Mutating a minibinder against a Desulfosarcina DUF4143 domain-containing protein

The binder covers a surface of this Desulfosarcina DUF4143 domain-containing protein that combines an exposed strand edge with a patch rich in aromatic side chains, bordered by charged and polar loops. All structures here are predictions, and each verdict on binding is computed from the modelled interface rather than measured.

Target sequence: MHYSFSEDRGKHLENLVFRHIREKTEEIYFARNGWECDFTVFQAGRPATLVQVTQHLGRDNLDRELKGLTSGKQFIGNADGLLLVDTADRDLNIPGWIQLRTVKQWLLGWE

Starting binder, 69 residues: SRKALIEEAYNNVSEVFIESGSSPEEVRRVFDEVLNAGLSEAEFREAIEALEAKAIEAFKGMLVPARDR

Modelled complex:
Amino acid sequence: MHYSFSEDRGKHLENLVFRHIREKTEEIYFARNGWECDFTVFQAGRPATLVQVTQHLGRDNLDRELKGLTSGKQFIGNADGLLLVDTADRDLNIPGWIQLRTVKQWLLGWE
Amino acid sequence: SRKALIEEAYNNVSEVFIESGSSPEEVRRVFDEVLNAGLSEAEFREAIEALEAKAIEAFKGMLVPARDR
């Protein structure tokens, strides 16, 4: 039997995502102070990818989770957004430039 | 159209240049010069790519490289 808090789970998700991205590129960046996108990723021949990771995405945290992505988008207007979650409420209003995926599907390579 | 491509590129990256210290008027002028320079199709594409590459490098300068584990 093991115990974990949701804060600990969120840290584990971020670490899993980071390690997976690292397999594809060394160009991974964190934001400096003042905006909160978890990662910014560059790959040759592709737009910058702004990545946010959270355990659960719901109406109560949607604006916060989107703000980090939108802040980066203001600087690089053709950036792609990637929002990775364990779970999410249904019928959330996600901007069309942001892809919402579960971490599990994303890690498995899905299509 | 070339004008549409210039406006798209400008909208995508002008804020990085402004945050890096260029005046909005100077950034506008640089993009307009590319539009109006009479470049070949290859030269035009290369000029836009060069501006976008400069913006990406400036944007990386606003960020912190992630540590590898």

On the binder's first helix, E15, V16 and E19 gather around target F75, while N12 makes a backbone hydrogen bond with target G77. On its third helix, I56 and F59 cover target F42 and I76, and K60 forms a salt bridge with target E27. The binder's tail then follows the strand edge, where V64 and A66 pair backbone to backbone with target F30 and I28. Each mutant is made from the running best, initially this design, and compared with it.

1. E15->W with K60->W ranks worse. Binder W15 keeps the contact with target F75 and adds target W35 and S71, but binder W60 gives up target Y29 and the E27 salt bridge, lying against F42 and I76. The binder shifts, and its N12 lets go of target G77. The added aromatic surface apparently does not repay those losses.

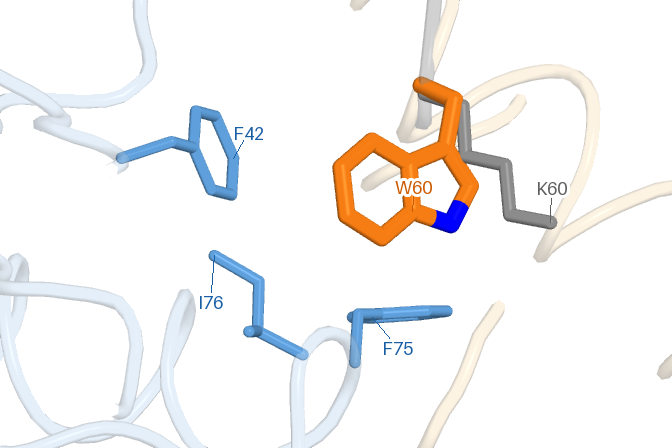
K60->W near target F42, F75 and I76, with the old binder laid onto the new pose; close-ups show the old side chain gray, the new orange and target residues blue. These views use one predicted model apiece and draw its polar contacts as dashes; the discussion ignores those that don't recur across predictions.

2. E19->L with G61->E ranks far worse. In the running best, binder E19 rests against target F75 and the G61 backbone hydrogen bonds to target R32. The mutant cannot be placed reliably, so crowding from a new side chain at 61 is only a guess.

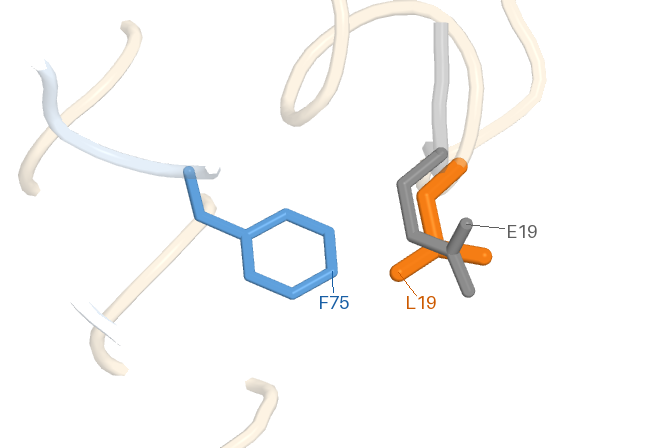
E19->L beside target F75.

3. N12->F with D68->N is expected to hurt badly. Binder N12 sits close against target G77, whereas D68 has no lasting contact. That makes the bulky ring at 12 the likelier culprit, although there is no dependable model of the mutant complex to check.

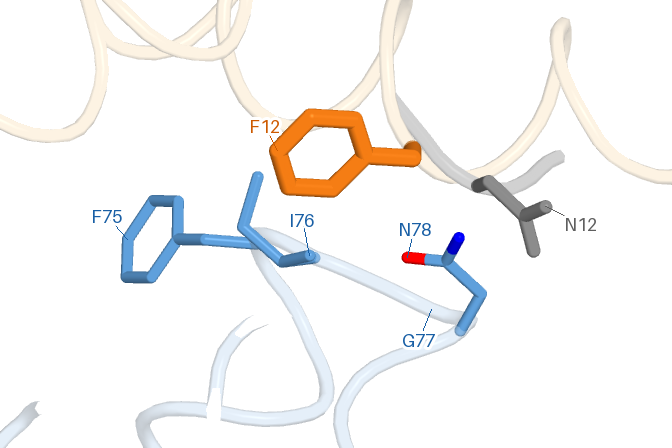
N12->F near target F75, I76, G77 and N78, with the mutant laid onto the earlier pose.

4. With E19->I and L63->V, predicted affinity is much lower. Binder L63 lies among target Y29, W35 and T40, and a shorter valine may fail to fill that space. The E19 contact with target F75 is altered too, and the mutant's placement is too uncertain to separate the effects.

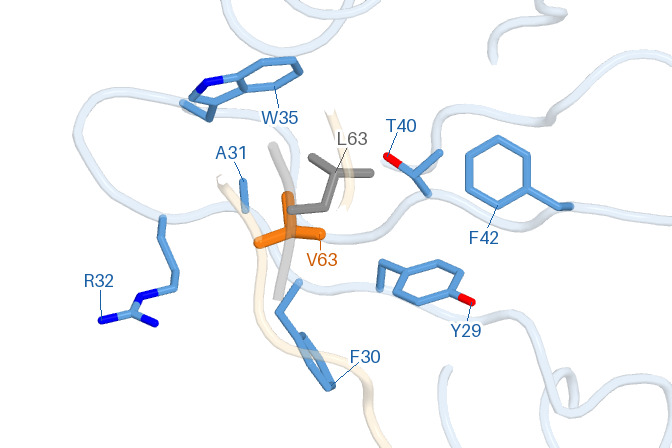
L63->V among target Y29, W35, T40 and F42.

5. F59->M plus L63->I ranks far worse. Binder F59 normally nests against target F42, F75 and I76. Both replacements are hydrophobic, yet no convincing complex emerges, which suggests that shape matters here: methionine lacks the flat ring, and isoleucine branches closer to the backbone than leucine.

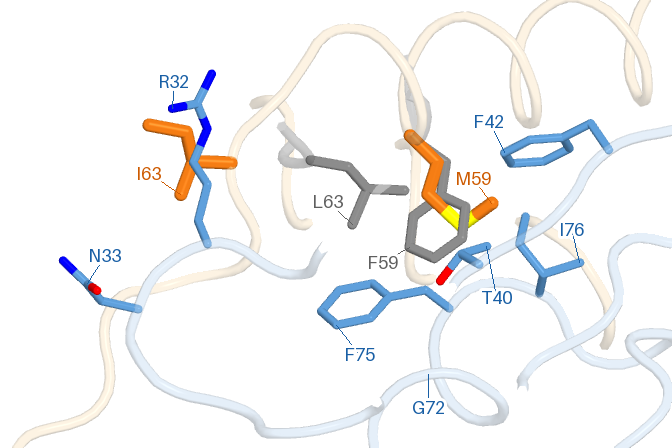
L63->I and F59->M near target T40, F42, F75 and I76, with the mutant laid onto the earlier pose.

6. N12->Q together with E19->L gives much lower predicted affinity. The original residues meet target G77 and F75, respectively, and the new contacts cannot be read with confidence. Every mutant so far with a hydrophobic residue at 19 has fared poorly, though always alongside another mutation.

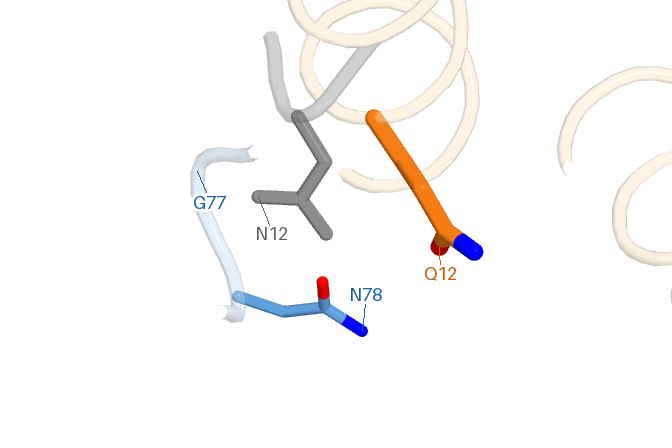
N12->Q beside target G77 and N78, with the mutant laid onto the earlier pose.

7. I56->T with V64->A is expected to hurt. Binder T56 keeps target F42 but loses I76, and binder A64 keeps its backbone bond to target F30 but no longer reaches R32. Trimming both side chains plausibly costs more packing than binder F59 recovers through a new contact with target L50.

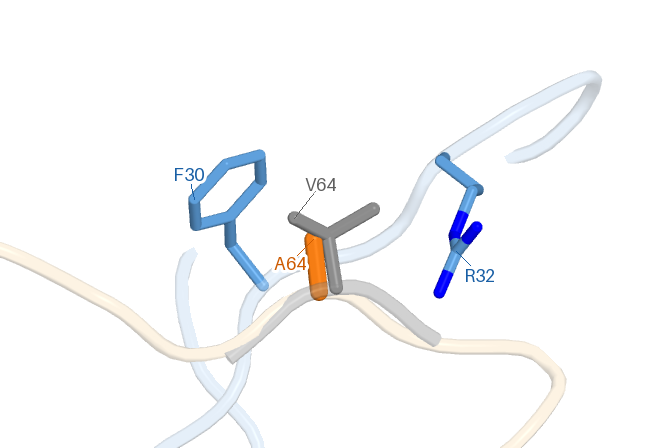
V64->A beside target F30 and R32.

8. V64->F with A66->G ranks far worse. Both positions pair with the target's strand edge, and binder A66 also nestles against target F18, I28 and F30. Glycine removes the methyl group and loosens the backbone, while phenylalanine may be too large at 64. Without a trustworthy pose, either explanation remains open.

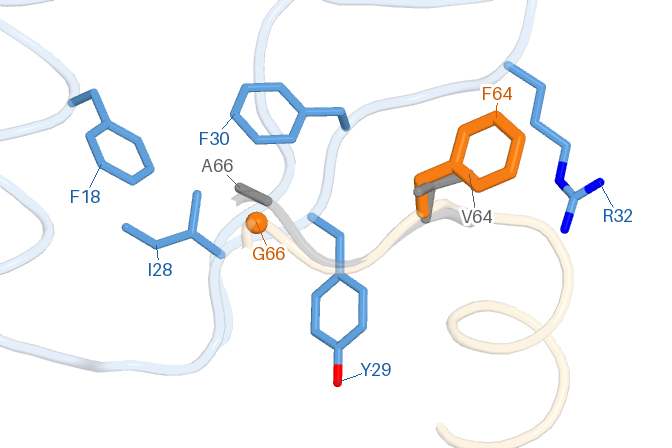
A66->G and V64->F along target F18, I28, F30 and R32.

9. For L63->M with P65->V, predicted affinity is far lower. Binder L63 and P65 both lean on target Y29, and the mutant has no well-defined position on the target. Replacing a branched leucine and a rigid proline may leave the tail less well shaped for the strand edge.

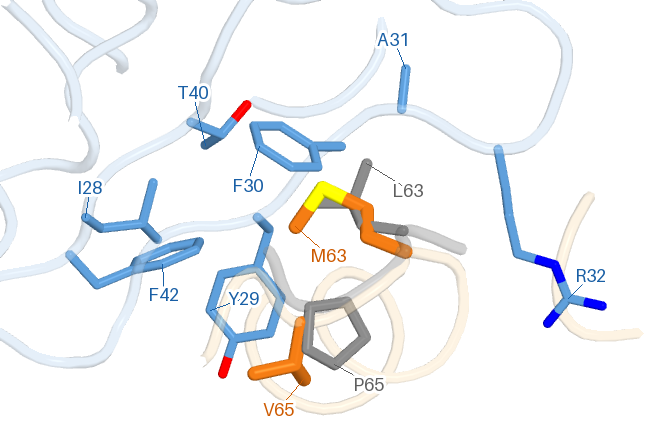
L63->M and P65->V around target Y29, T40 and F42.

10. E52->Y with I56->N ranks better and becomes the running best. Binder E52 has no stable partner, whereas tyrosine reaches target N78. Binder N56 keeps target F42 and releases I76. Elsewhere, binder F59 gains target T40, and binder V16 eases away from target F75. The tyrosine may extend the interface while asparagine suits its polar rim, but neither is tested alone.

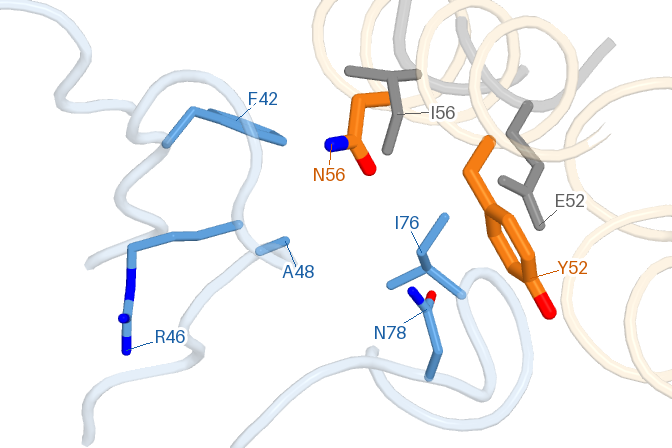
I56->N and E52->Y near target F42, R46, I76 and N78.

11. V16->I with V64->I is expected to hurt. Binder I16 makes fuller contact with target F75, which valine only grazes, and binder I64 keeps the same interactions with target F30 and R32. These contacts do not explain the drop.

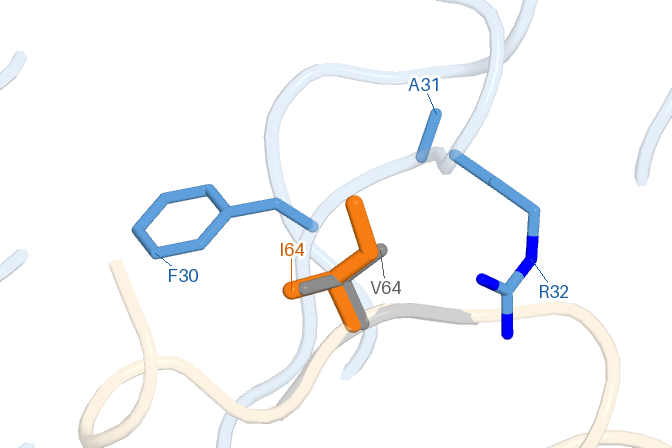
V64->I beside target F30, A31 and R32.

12. F59->L with P65->E ranks far worse. By now binder F59 is surrounded by target T40, F42, L50, F75 and I76, a pocket that leucine probably underfills. Glutamate also replaces the proline resting on target Y29. The prediction offers no credible arrangement for this mutant.

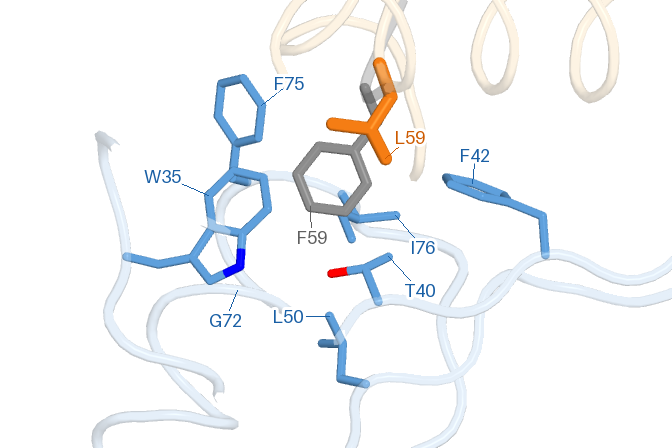
F59->L among target T40, F42, L50, F75 and I76.

13. With N12->Q and A66->E, predicted affinity is higher, and both are carried forward. Binder Q12 keeps asparagine's contacts with target G77 and N78. Binder E66 retains the backbone bond to target I28 and adds a salt bridge to target R22, a plausible source of the gain. However, binder V16 also returns to target F75, and binder N56 now hydrogen bonds to the backbone of target R46. Since Q12 is tolerated here, suspicion in mutant 6 falls more on E19->L.

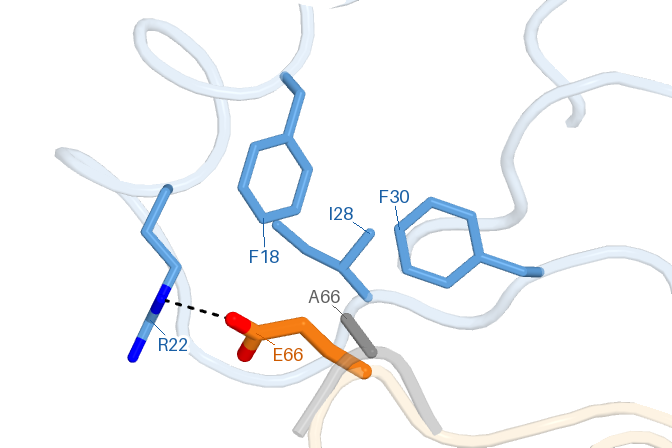
A66->E near target F18, R22, I28 and F30.

14. E19->N with K60->Y is expected to hurt greatly. Binder K60 lies across target Y29 and F42 and pairs its charge with target E27, a salt bridge tyrosine cannot make. Asparagine also shortens and neutralizes the side chain beside target F75. Either could matter, as the mutant's binding mode is unresolved.

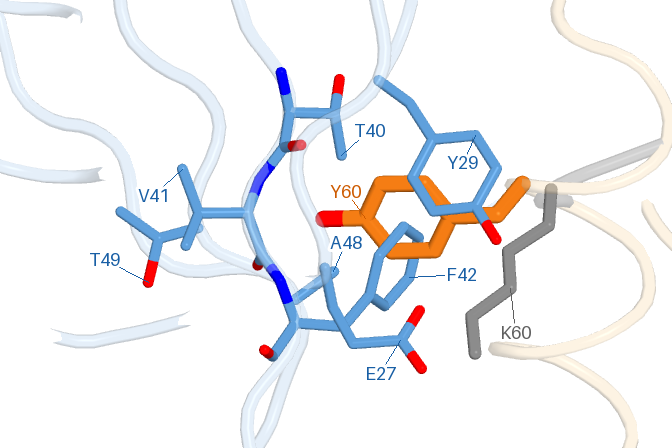
K60->Y near target E27, Y29 and F42, with the mutant laid onto the earlier pose.

15. A55->I plus E66->W ranks far worse. Binder A55 only brushes target I76, while E66 holds the salt bridge to target R22. Tryptophan removes that charge, and both mutations add bulk that may not fit, though no reliable structure shows where it goes.

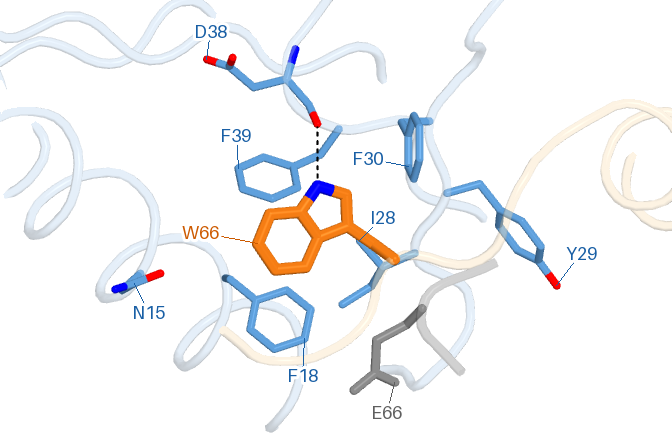
E66->W near target N15, F18, I28 and F30.

16. S14->K with V64->S is expected to help, and this mutant becomes the running best. Binder position 14 makes no persistent contact before or after. Binder S64 preserves the backbone bond to target F30 and the contact with R32, and now also fits against F30. The tail seems to resettle: binder M62 gains target W35, L63 gains target E36, and R67 hydrogen bonds to target N15. In exchange, binder M62 loses its bond to target R32, and E66 its packing against target F18 and R22. Serine may permit this adjustment, but an indirect effect of K14 is also possible.

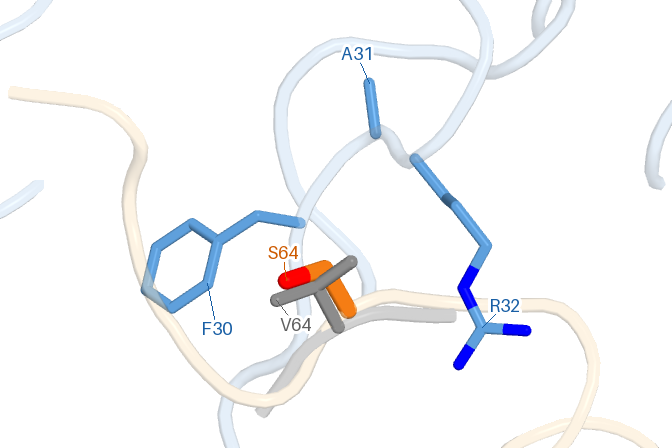
V64->S beside target F30, A31 and R32.

17. Y52->F with N56->I lowers predicted affinity. Lacking the hydroxyl, binder F52 scarcely reaches target N78. Binder I56 regains target I76 but cannot hydrogen bond to the target R46 backbone, and binder F59 and L63 lose target T40 and F42, respectively. This rim appears to prefer polar groups to extra hydrophobic contact.

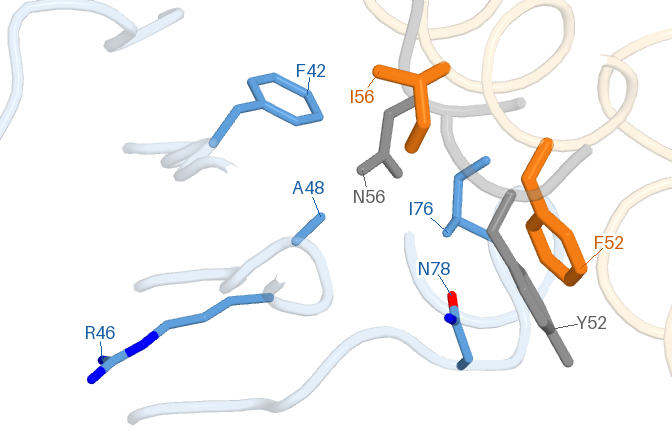
N56->I and Y52->F near target F42, R46, I76 and N78.

18. S64->Y with P65->W ranks far worse. Binder Y64 keeps the backbone bond to target F30 but loses the packing there, while W65 stays on target Y29 and bonds to the target E26 backbone. Binder E66 re-engages target F18, R22 and I28, yet binder R67 loses target N15 and F18, and L63 loses target E36. The large rings may push the tail into a poorer arrangement, though this trade hardly explains so large a drop.

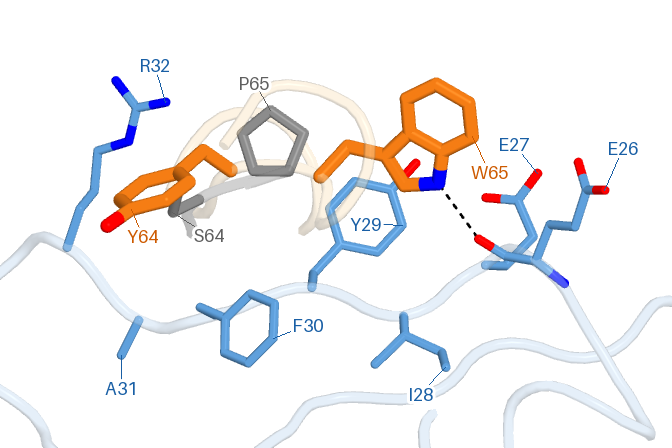
S64->Y and P65->W along target E26, Y29, F30 and R32.

19. With Q12->F and V16->Y, predicted affinity is much lower. Binder F12 abandons the backbone bond to target G77 for a patch including target P47, A48 and I76, and binder Y16 loses valine's hold on target F75. The whole binder shifts, gaining contacts around target A44 and G45 but pulling its E15 and E19 off target F75 and its Y52 off target N78. The rings are probably too large for this closely fitted helix face.

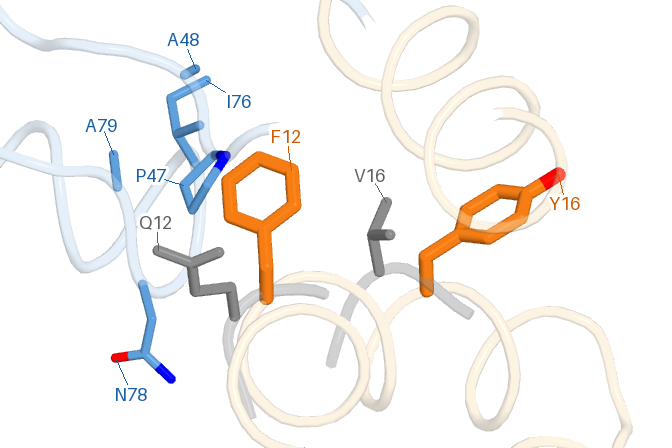
Q12->F and V16->Y with target P47, A48, I76 and N78, the old binder laid onto the new pose.

The overall best is mutant 16, which ranks far better than the start and has a confidently predicted interface. It carries N12->Q, S14->K, E52->Y, I56->N, V64->S and A66->E.

Final binder: SRKALIEEAYNQVKEVFIESGSSPEEVRRVFDEVLNAGLSEAEFREAIEALYAKANEAFKGMLSPERDR

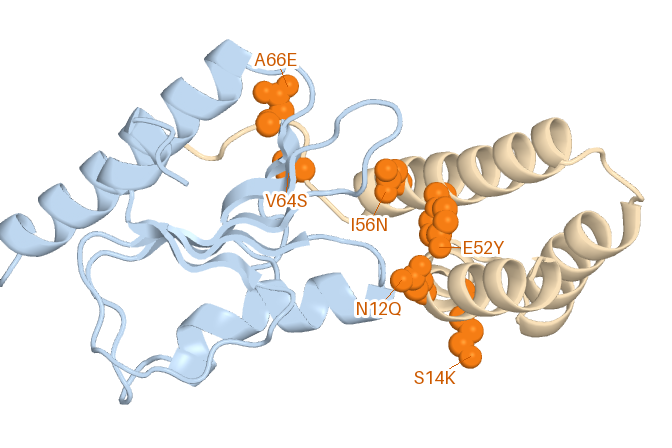
The final complex, with the target pale blue, the binder pale orange and side chains that differ from the start as orange spheres.

So what does this target want? Mutations always come in pairs here, so individual preferences are inferences. At the centre, the predictions favor binder F59 in the pocket formed by target T40, F42, L50, F75 and I76, with binder L63 and P65 against target Y29 and binder K60 paired with target E27. On the first helix, they favor an amide side chain at 12 beside target G77, and E15, a compact V16 and E19 around target F75.

At the rim, the predictions favor polar groups: tyrosine at binder 52 next to target N78, and asparagine at 56 bonding to the target R46 backbone. The tail does best with serine at 64 paired to target F30, and binder R67 reaching target N15, F18 and F30. Glutamate at 66 can pair with target R22, although that bridge is not a steady feature of the final model.

The changes to avoid, by these predictions, are aromatic rings at binder 12, 16, 60 and 64 through 66, replacement of E19, and even conservative hydrophobic swaps at 59 and 63.